Target, 7,8-dihydroneopterin aldolase from Microbacteriaceae: MSTDSITLTGLRITAHHGVFDFERENGQEFVIDVTVWLDFRAAAAGDDLSRTIHYGELAEEVADAVRRDPVDLIETLAERIADVVLAHDAAERVRVTVHKPQAPIEIPFADVSVQIERTQIERTQTEGTQTEVTQTERTQTEGSRA

Starting design, a 63-residue minibinder: QRKRKPSPEQALGFLKRYFAAAMEALERALASGSREDMEEFRRRLNQFLLDANYFRENYILAQ

Predicted structure:
Amino acid sequence: MSTDSITLTGLRITAHHGVFDFERENGQEFVIDVTVWLDFRAAAAGDDLSRTIHYGELAEEVADAVRRDPVDLIETLAERIADVVLAHDAAERVRVTVHKPQAPIEIPFADVSVQIERTQIERTQTEGTQTEVTQTERTQTEGSRA
Amino acid sequence: QRKRKPSPEQALGFLKRYFAAAMEALERALASGSREDMEEFRRRLNQFLLDANYFRENYILAQ
Repeated sequence: MSTDSITLTGLRITAHHGVFDFERENGQEFVIDVTVWLDFRAAAAGDDLSRTIHYGELAEEVADAVRRDPVDLIETLAERIADVVLAHDAAERVRVTVHKPQAPIEIPFADVSVQIERTQIERTQTEGTQTEVTQTERTQTEGSRA
Repeated sequence: QRKRKPSPEQALGFLKRYFAAAMEALERALASGSREDMEEFRRRLNQFLLDANYFRENYILAQ
């Protein structure tokens, strides 16, 4: 599991996500942070762009994903962005934060955001019909047997 | 494809909130003189103006 990463911070994109009709009509600015983990030691050793993820292209792919096909929930948007990033085979893990600083909330606030992390294994299992094989029982609350 | 329309009471609440946020951002920008604060004011002002137009069109002119 690589600890190397590329981070895009503060991508501002106007889009029309939200549950209210004024959000769909007017739009608002969303702010996106993305960290993608990949092993780019070979790219660095050979100064070879083909062995890493081109962060300019990645930023454009993320922006395009945010602009299209309005959804109700920023959680859904976060999942879409994660899928776009993980479409790069080199990506091992992604963290996506979607900020909605202009959310229609009547209480004063500075920001609201959702954050997810996904791996290629989680993405593959989401696309397939696999039964998770684990010995974790649904019981429990938690506690282990201590 | 109807998206959720706020009640008139909710819509007024959002409008008041966006106006207050724009005014607070303006006060910060005037106090700091910084470019970042002025850009934040511009974003908040735009949000308020869009919402004010929505309110006028949907709760005042839509008689």

The site is built mainly from two stretches of the target. One runs from G18 to E29 and carries the aromatic F20 and F22 on either side of the acidic D21. The other is a loop from P101 to A110, which includes Q102 and E106. The binder meets them with an N-terminal loop and two helices. All structures and binding outcomes here come from computation, and none has been measured.

## Variant 1: F14W

Binder F14, in helix 1, lies against target F20, F22, P104 and E106. Enlarging it to tryptophan is predicted to be deleterious. W14 keeps those neighbours and hydrogen-bonds to the P104 backbone, but binder Y18, R43 and R44 lose hydrogen bonds to target Q102 and P101. The larger ring may shift the binder at a cost that new contacts elsewhere do not repay.

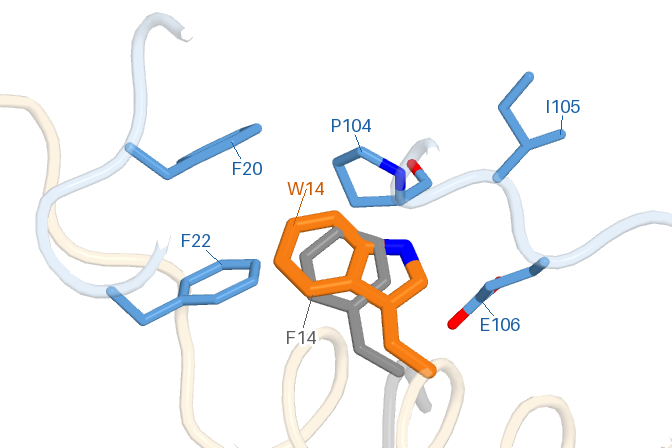
F14W among target F20, F22, P104 and E106, with the old side chain gray, the new one orange and target residues blue. Dashes in these pictures mark polar contacts in a single prediction; the description keeps to bonds found in a majority of the models.

## Variant 2: F14M

Flexible methionine replaces the same phenylalanine, which bridges both stretches of the site. This variant comes out behind the starting design in the prediction. M14 still reaches target F20, F22 and P104 but not E106, and probably fills the space less well than a flat ring.

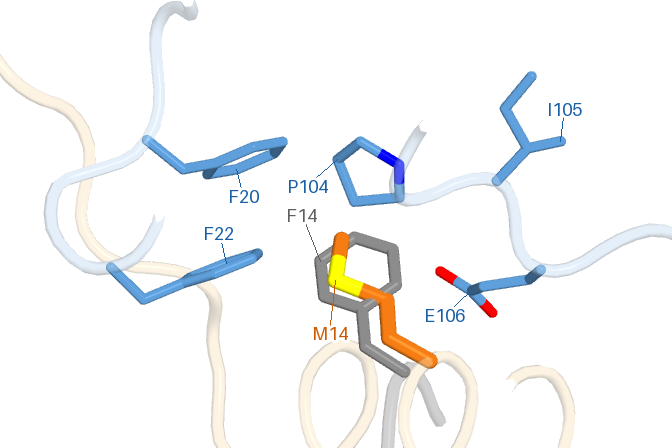
F14M with target F20, F22, P104 and E106.

## Variant 3: Q47I and Y54A

In helix 2, binder Q47 hydrogen-bonds to the target Q102 backbone, while Y54 bonds to target D21 and rests against F22. With isoleucine and alanine in their places, predicted affinity decreases sharply. The binder cannot be placed reliably, so there are no new contacts to read, and neither edit can be blamed alone.

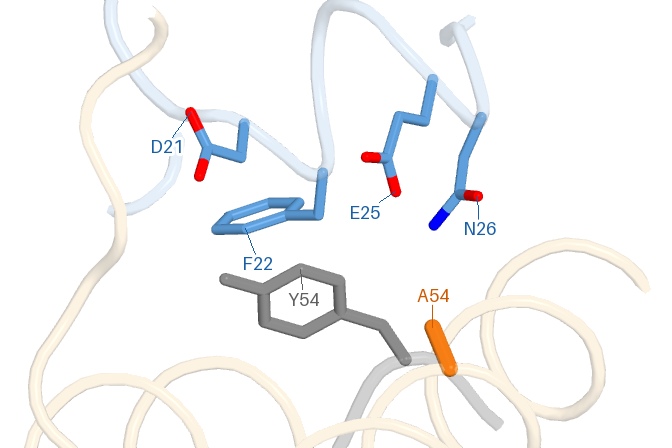
Y54A with target D21, F22, E25 and N26.

## Variant 4: F14A

Alanine removes the binder ring that sits among target F20, F22, P104 and E106. The variant is expected to be a much weaker binder, and no dependable model of the complex emerges. Taken with the tryptophan and methionine results, this suggests that F14 is a closely fitted anchor. The starting design remains the current lead.

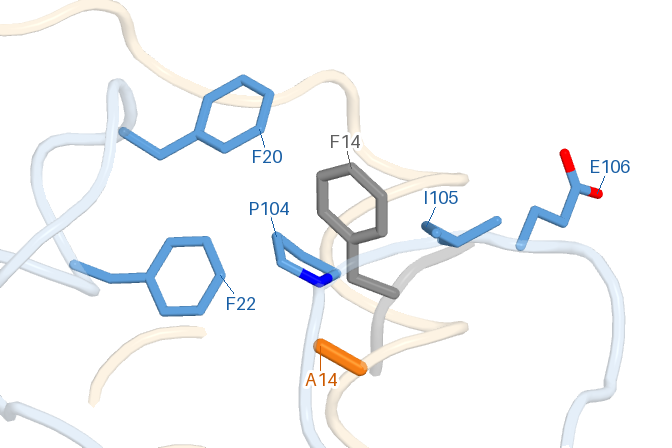
F14A with target F20, F22, P104 and E106.

## Variant 5: A21R

Binder A21, in helix 1, has no consistent contact with the target. Changing it to arginine is predicted to be beneficial, and this variant becomes the current lead. R21 hydrogen-bonds to the backbone of target P101 and F109 and lies against F109. Its length probably brings hydrogen-bond donors to a loop that alanine cannot reach, outweighing bonds lost by binder R43 and R44.

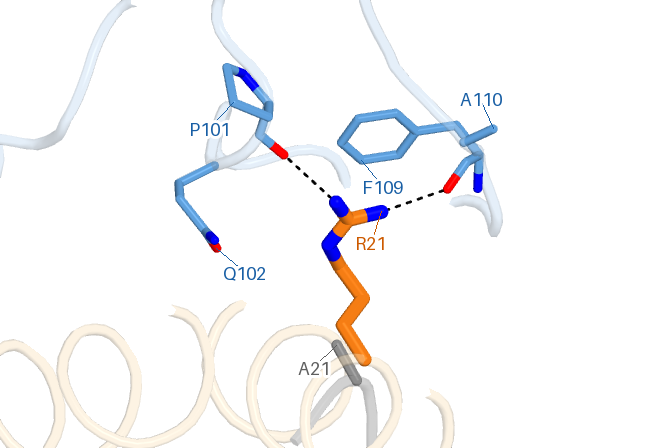
A21R with target P101, Q102, F109 and A110.

## Variant 6: K3H and G13R

Binder K3 touches target D21 and forms a salt bridge with D72, but sits close to the positive R24. Binder G13 only grazes target E106. With histidine at 3 and arginine at 13, predicted affinity increases, and both edits join the current lead.

H3 gives up the salt bridge and hydrogen-bonds to R24. R13 forms a salt bridge with E106, which also gains a hydrogen bond from binder Q10. Reduced repulsion, the new charge pair or both could be responsible.

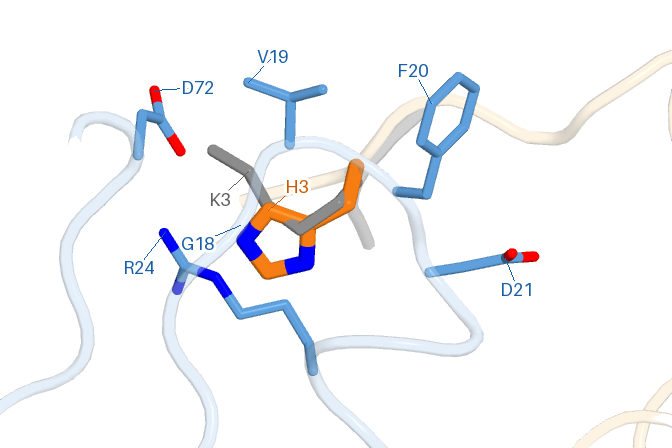
K3H with target D21, R24 and D72.

## Variant 7: R4V and R13N

Binder R4 pairs its backbone with that of target V19 and D21 and touches V19 and F20, while R13 holds target E106. Substituting valine and asparagine is predicted to be neutral, so the current lead stays. V4 retains the backbone pairing and N13 hydrogen-bonds to E106. Those contacts may be enough, even though binder H3 and Q10 lose their hydrogen bonds.

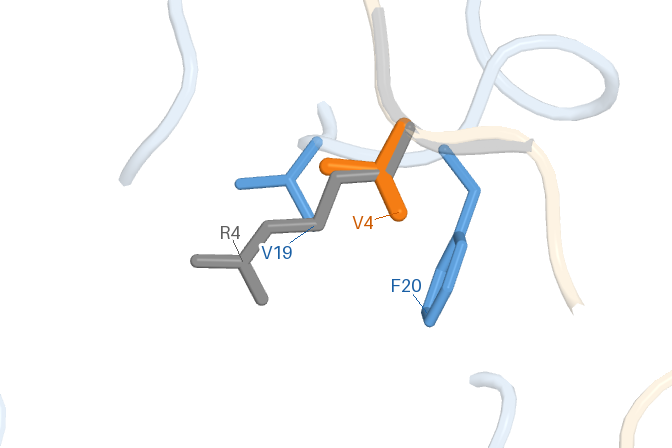
R4V with target V19 and F20.

## Variant 8: H3D and R13N

Aspartate replaces binder H3, which touches target D21 and bonds to R24, and asparagine again replaces R13, the partner of target E106. Predicted affinity is about unchanged, and neither edit is kept. D3 makes no lasting contact, N13 hydrogen-bonds to E106, and binder R4 rearranges against target V19 and D21. Neither the histidine nor the salt bridge appears essential.

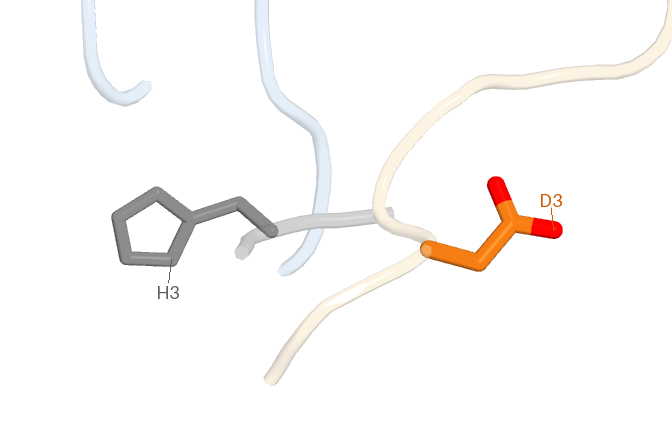
H3D, with the old binder laid onto the new pose and no target residue near enough to draw.

## Variant 9: Y54V

Binder Y54 hydrogen-bonds to target D21 and lies against D21, F22 and E25. With valine here, the design is predicted to bind far more weakly. V54 touches target F22 and N26 but not D21, and the salt bridge from binder R43 to target E29 disappears. A short, branched side chain probably cannot replace tyrosine's ring and hydroxyl.

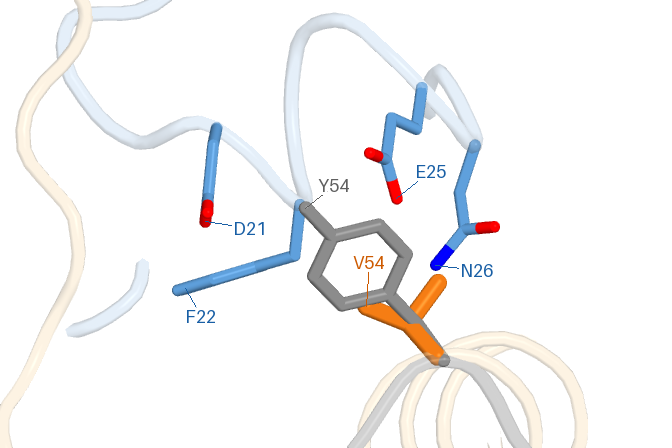
Y54V with target D21, F22, E25 and N26.

## Variant 10: K5D

Binder K5, in the N-terminal loop, rests against target D21. Reversing its charge with aspartate is predicted to be deleterious. D5 puts a negative charge beside D21, so repulsion is the likely cause. Farther away, binder R21 loses its bond to target P101.

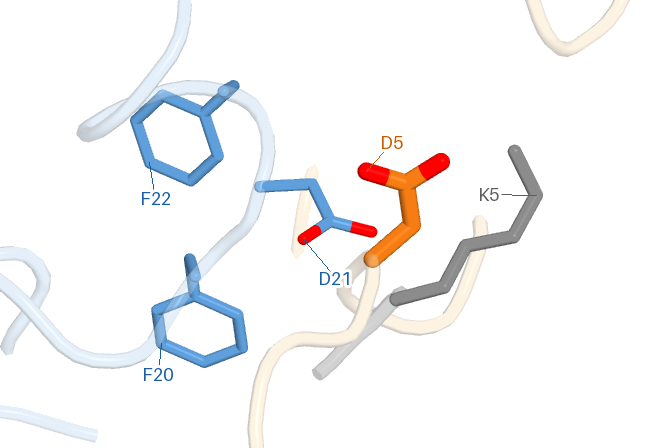
K5D with target F20, D21 and F22.

## Variant 11: K5E

The same lysine beside target D21 becomes glutamate, a longer acid. This variant comes out far behind the current lead in the prediction. E5 also sits near D21, and binder Y54 loses its hydrogen bond to that residue. Repulsion together with this loss may explain the larger penalty.

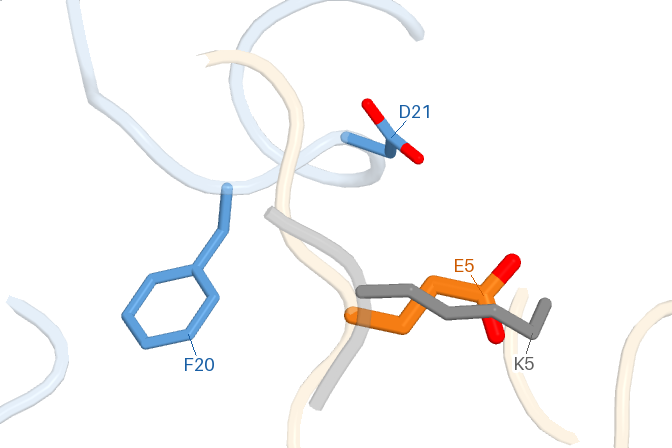
K5E with target F20 and D21.

## Variant 12: Q47R

In the current lead, binder Q47 bonds to the target G27 backbone and touches Q28 and Q102. Arginine here is expected to give a much weaker binder. R47 keeps all those contacts, and only the packing of binder Y18 against target Q102 is lost. The contacts do not explain so large a drop.

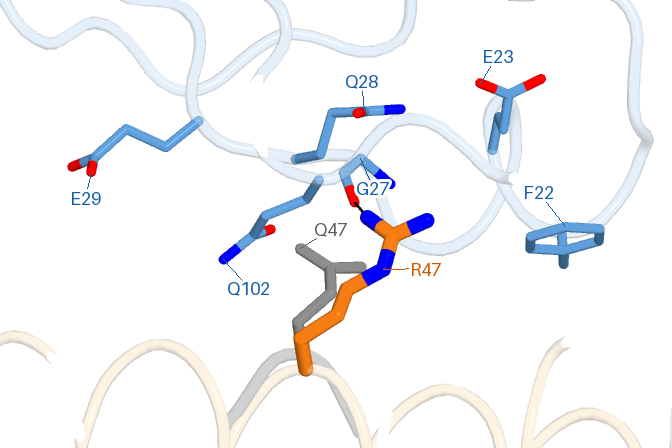
Q47R with target G27, Q28 and Q102.

## Variant 13: D51F

Binder D51, in helix 2, touches target F22 and hydrogen-bonds to N26. The phenylalanine variant is predicted to bind more tightly and becomes the current lead. F51 stays against F22 without the N26 bond, and binder Q47 lets go of target G27 and Q28. An aromatic ring probably suits F22 better than a carboxylate, which is costly to shield from water.

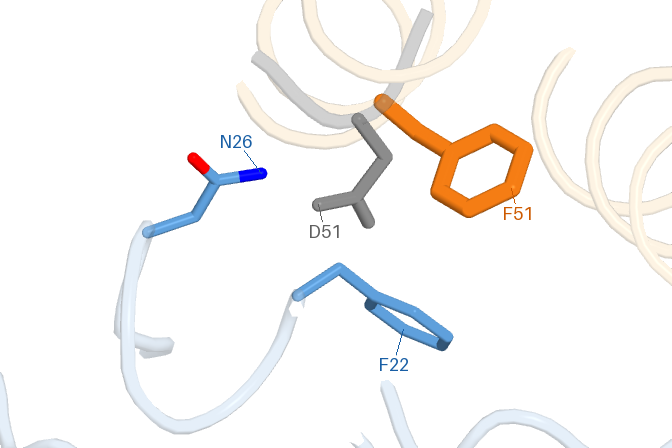
D51F with target F22 and N26.

## Variant 14: Y54K

Lysine replaces binder Y54, which bonds to target D21 and lies against F22. Predicted affinity decreases. K54 forms a salt bridge with target E25 but leaves both of tyrosine's partners. As with valine, a new contact does not seem to make up for the ring and its bond to D21.

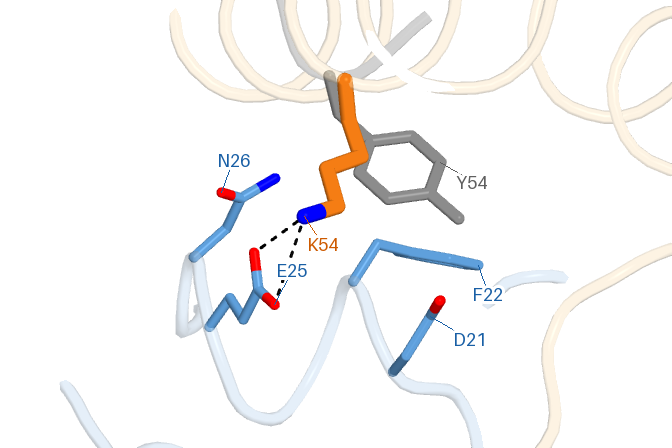
Y54K with target D21, F22 and E25.

## Variant 15: Q1D

Binder Q1 has no persistent contact with the target. The edit to aspartate is predicted to be neutral and is not carried forward. D1 is just as detached, which probably explains the tolerance, although binder L50 loses its backbone bond to target N26.

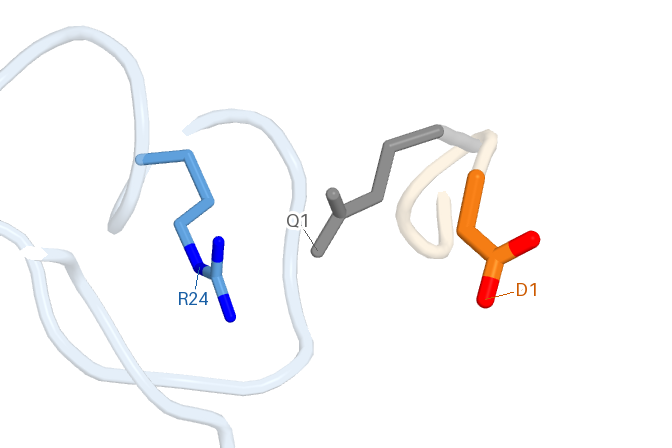
Q1D with target R24.

## Variant 16: R17D and Q47T

Binder R17 lies against target E106 and P108, and binder Q47 against target Q102. With aspartate at 17 and threonine at 47, the variant comes out behind in the prediction. T47 still touches Q102, whereas D17 only brushes target I105 and E106. Lost packing and an acid near E106 could account for this, but the two edits are not tested separately.

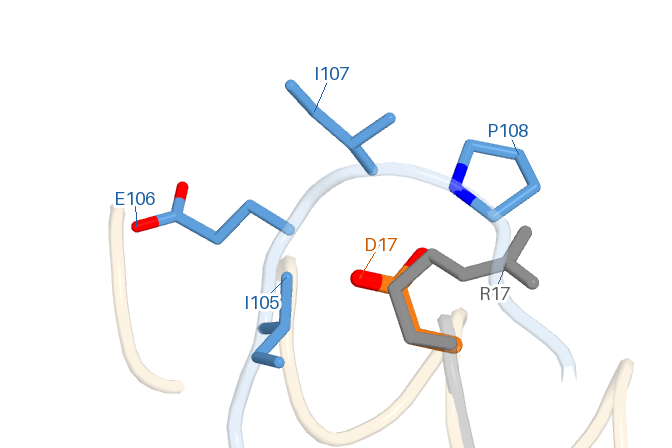
R17D with target I105, E106 and P108.

## The final design

The best design overall is variant 13: QRHRKPSPEQALRFLKRYFARAMEALERALASGSREDMEEFRRRLNQFLLFANYFRENYILAQ

It carries K3H, G13R, A21R and D51F, has a confidently modelled interface, and is predicted to bind far more tightly than the starting design.

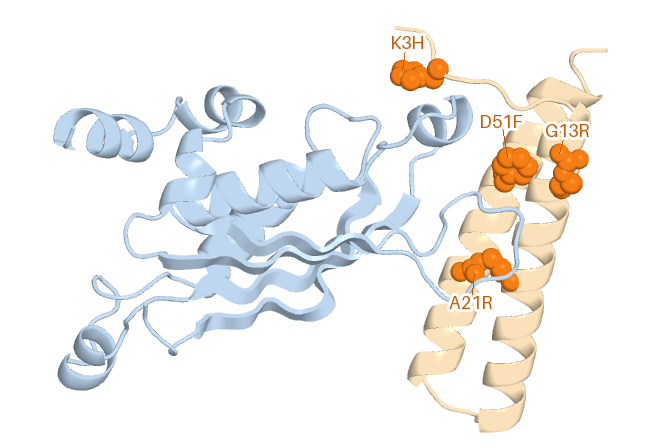
The whole final complex, with the target pale blue, the binder pale orange and side chains that differ from the start as orange spheres.

## What this target wants

The predictions favor aromatic side chains around target F20 and F22: phenylalanine at binder positions 14 and 51, and tyrosine at 54, where it also bonds to target D21. Along the target's P101 to A110 loop they favor hydrogen-bond donors, especially arginine at binder position 21. Arginine or asparagine at 13 can engage target E106, though neither is tested alone. Binder position 4 appears to hold on mainly through its backbone, and positions 1 and 3 tolerate the changes tried.

The predictions argue against making binder F14 larger or smaller, removing the Y54 ring, or placing an acid at position 5 beside target D21, where lysine fares better. They also favor keeping glutamine at 47, particularly over arginine, and more tentatively arginine at 17. A new hydrogen bond or salt bridge is not enough to raise predicted affinity when it comes from replacing F14 or Y54.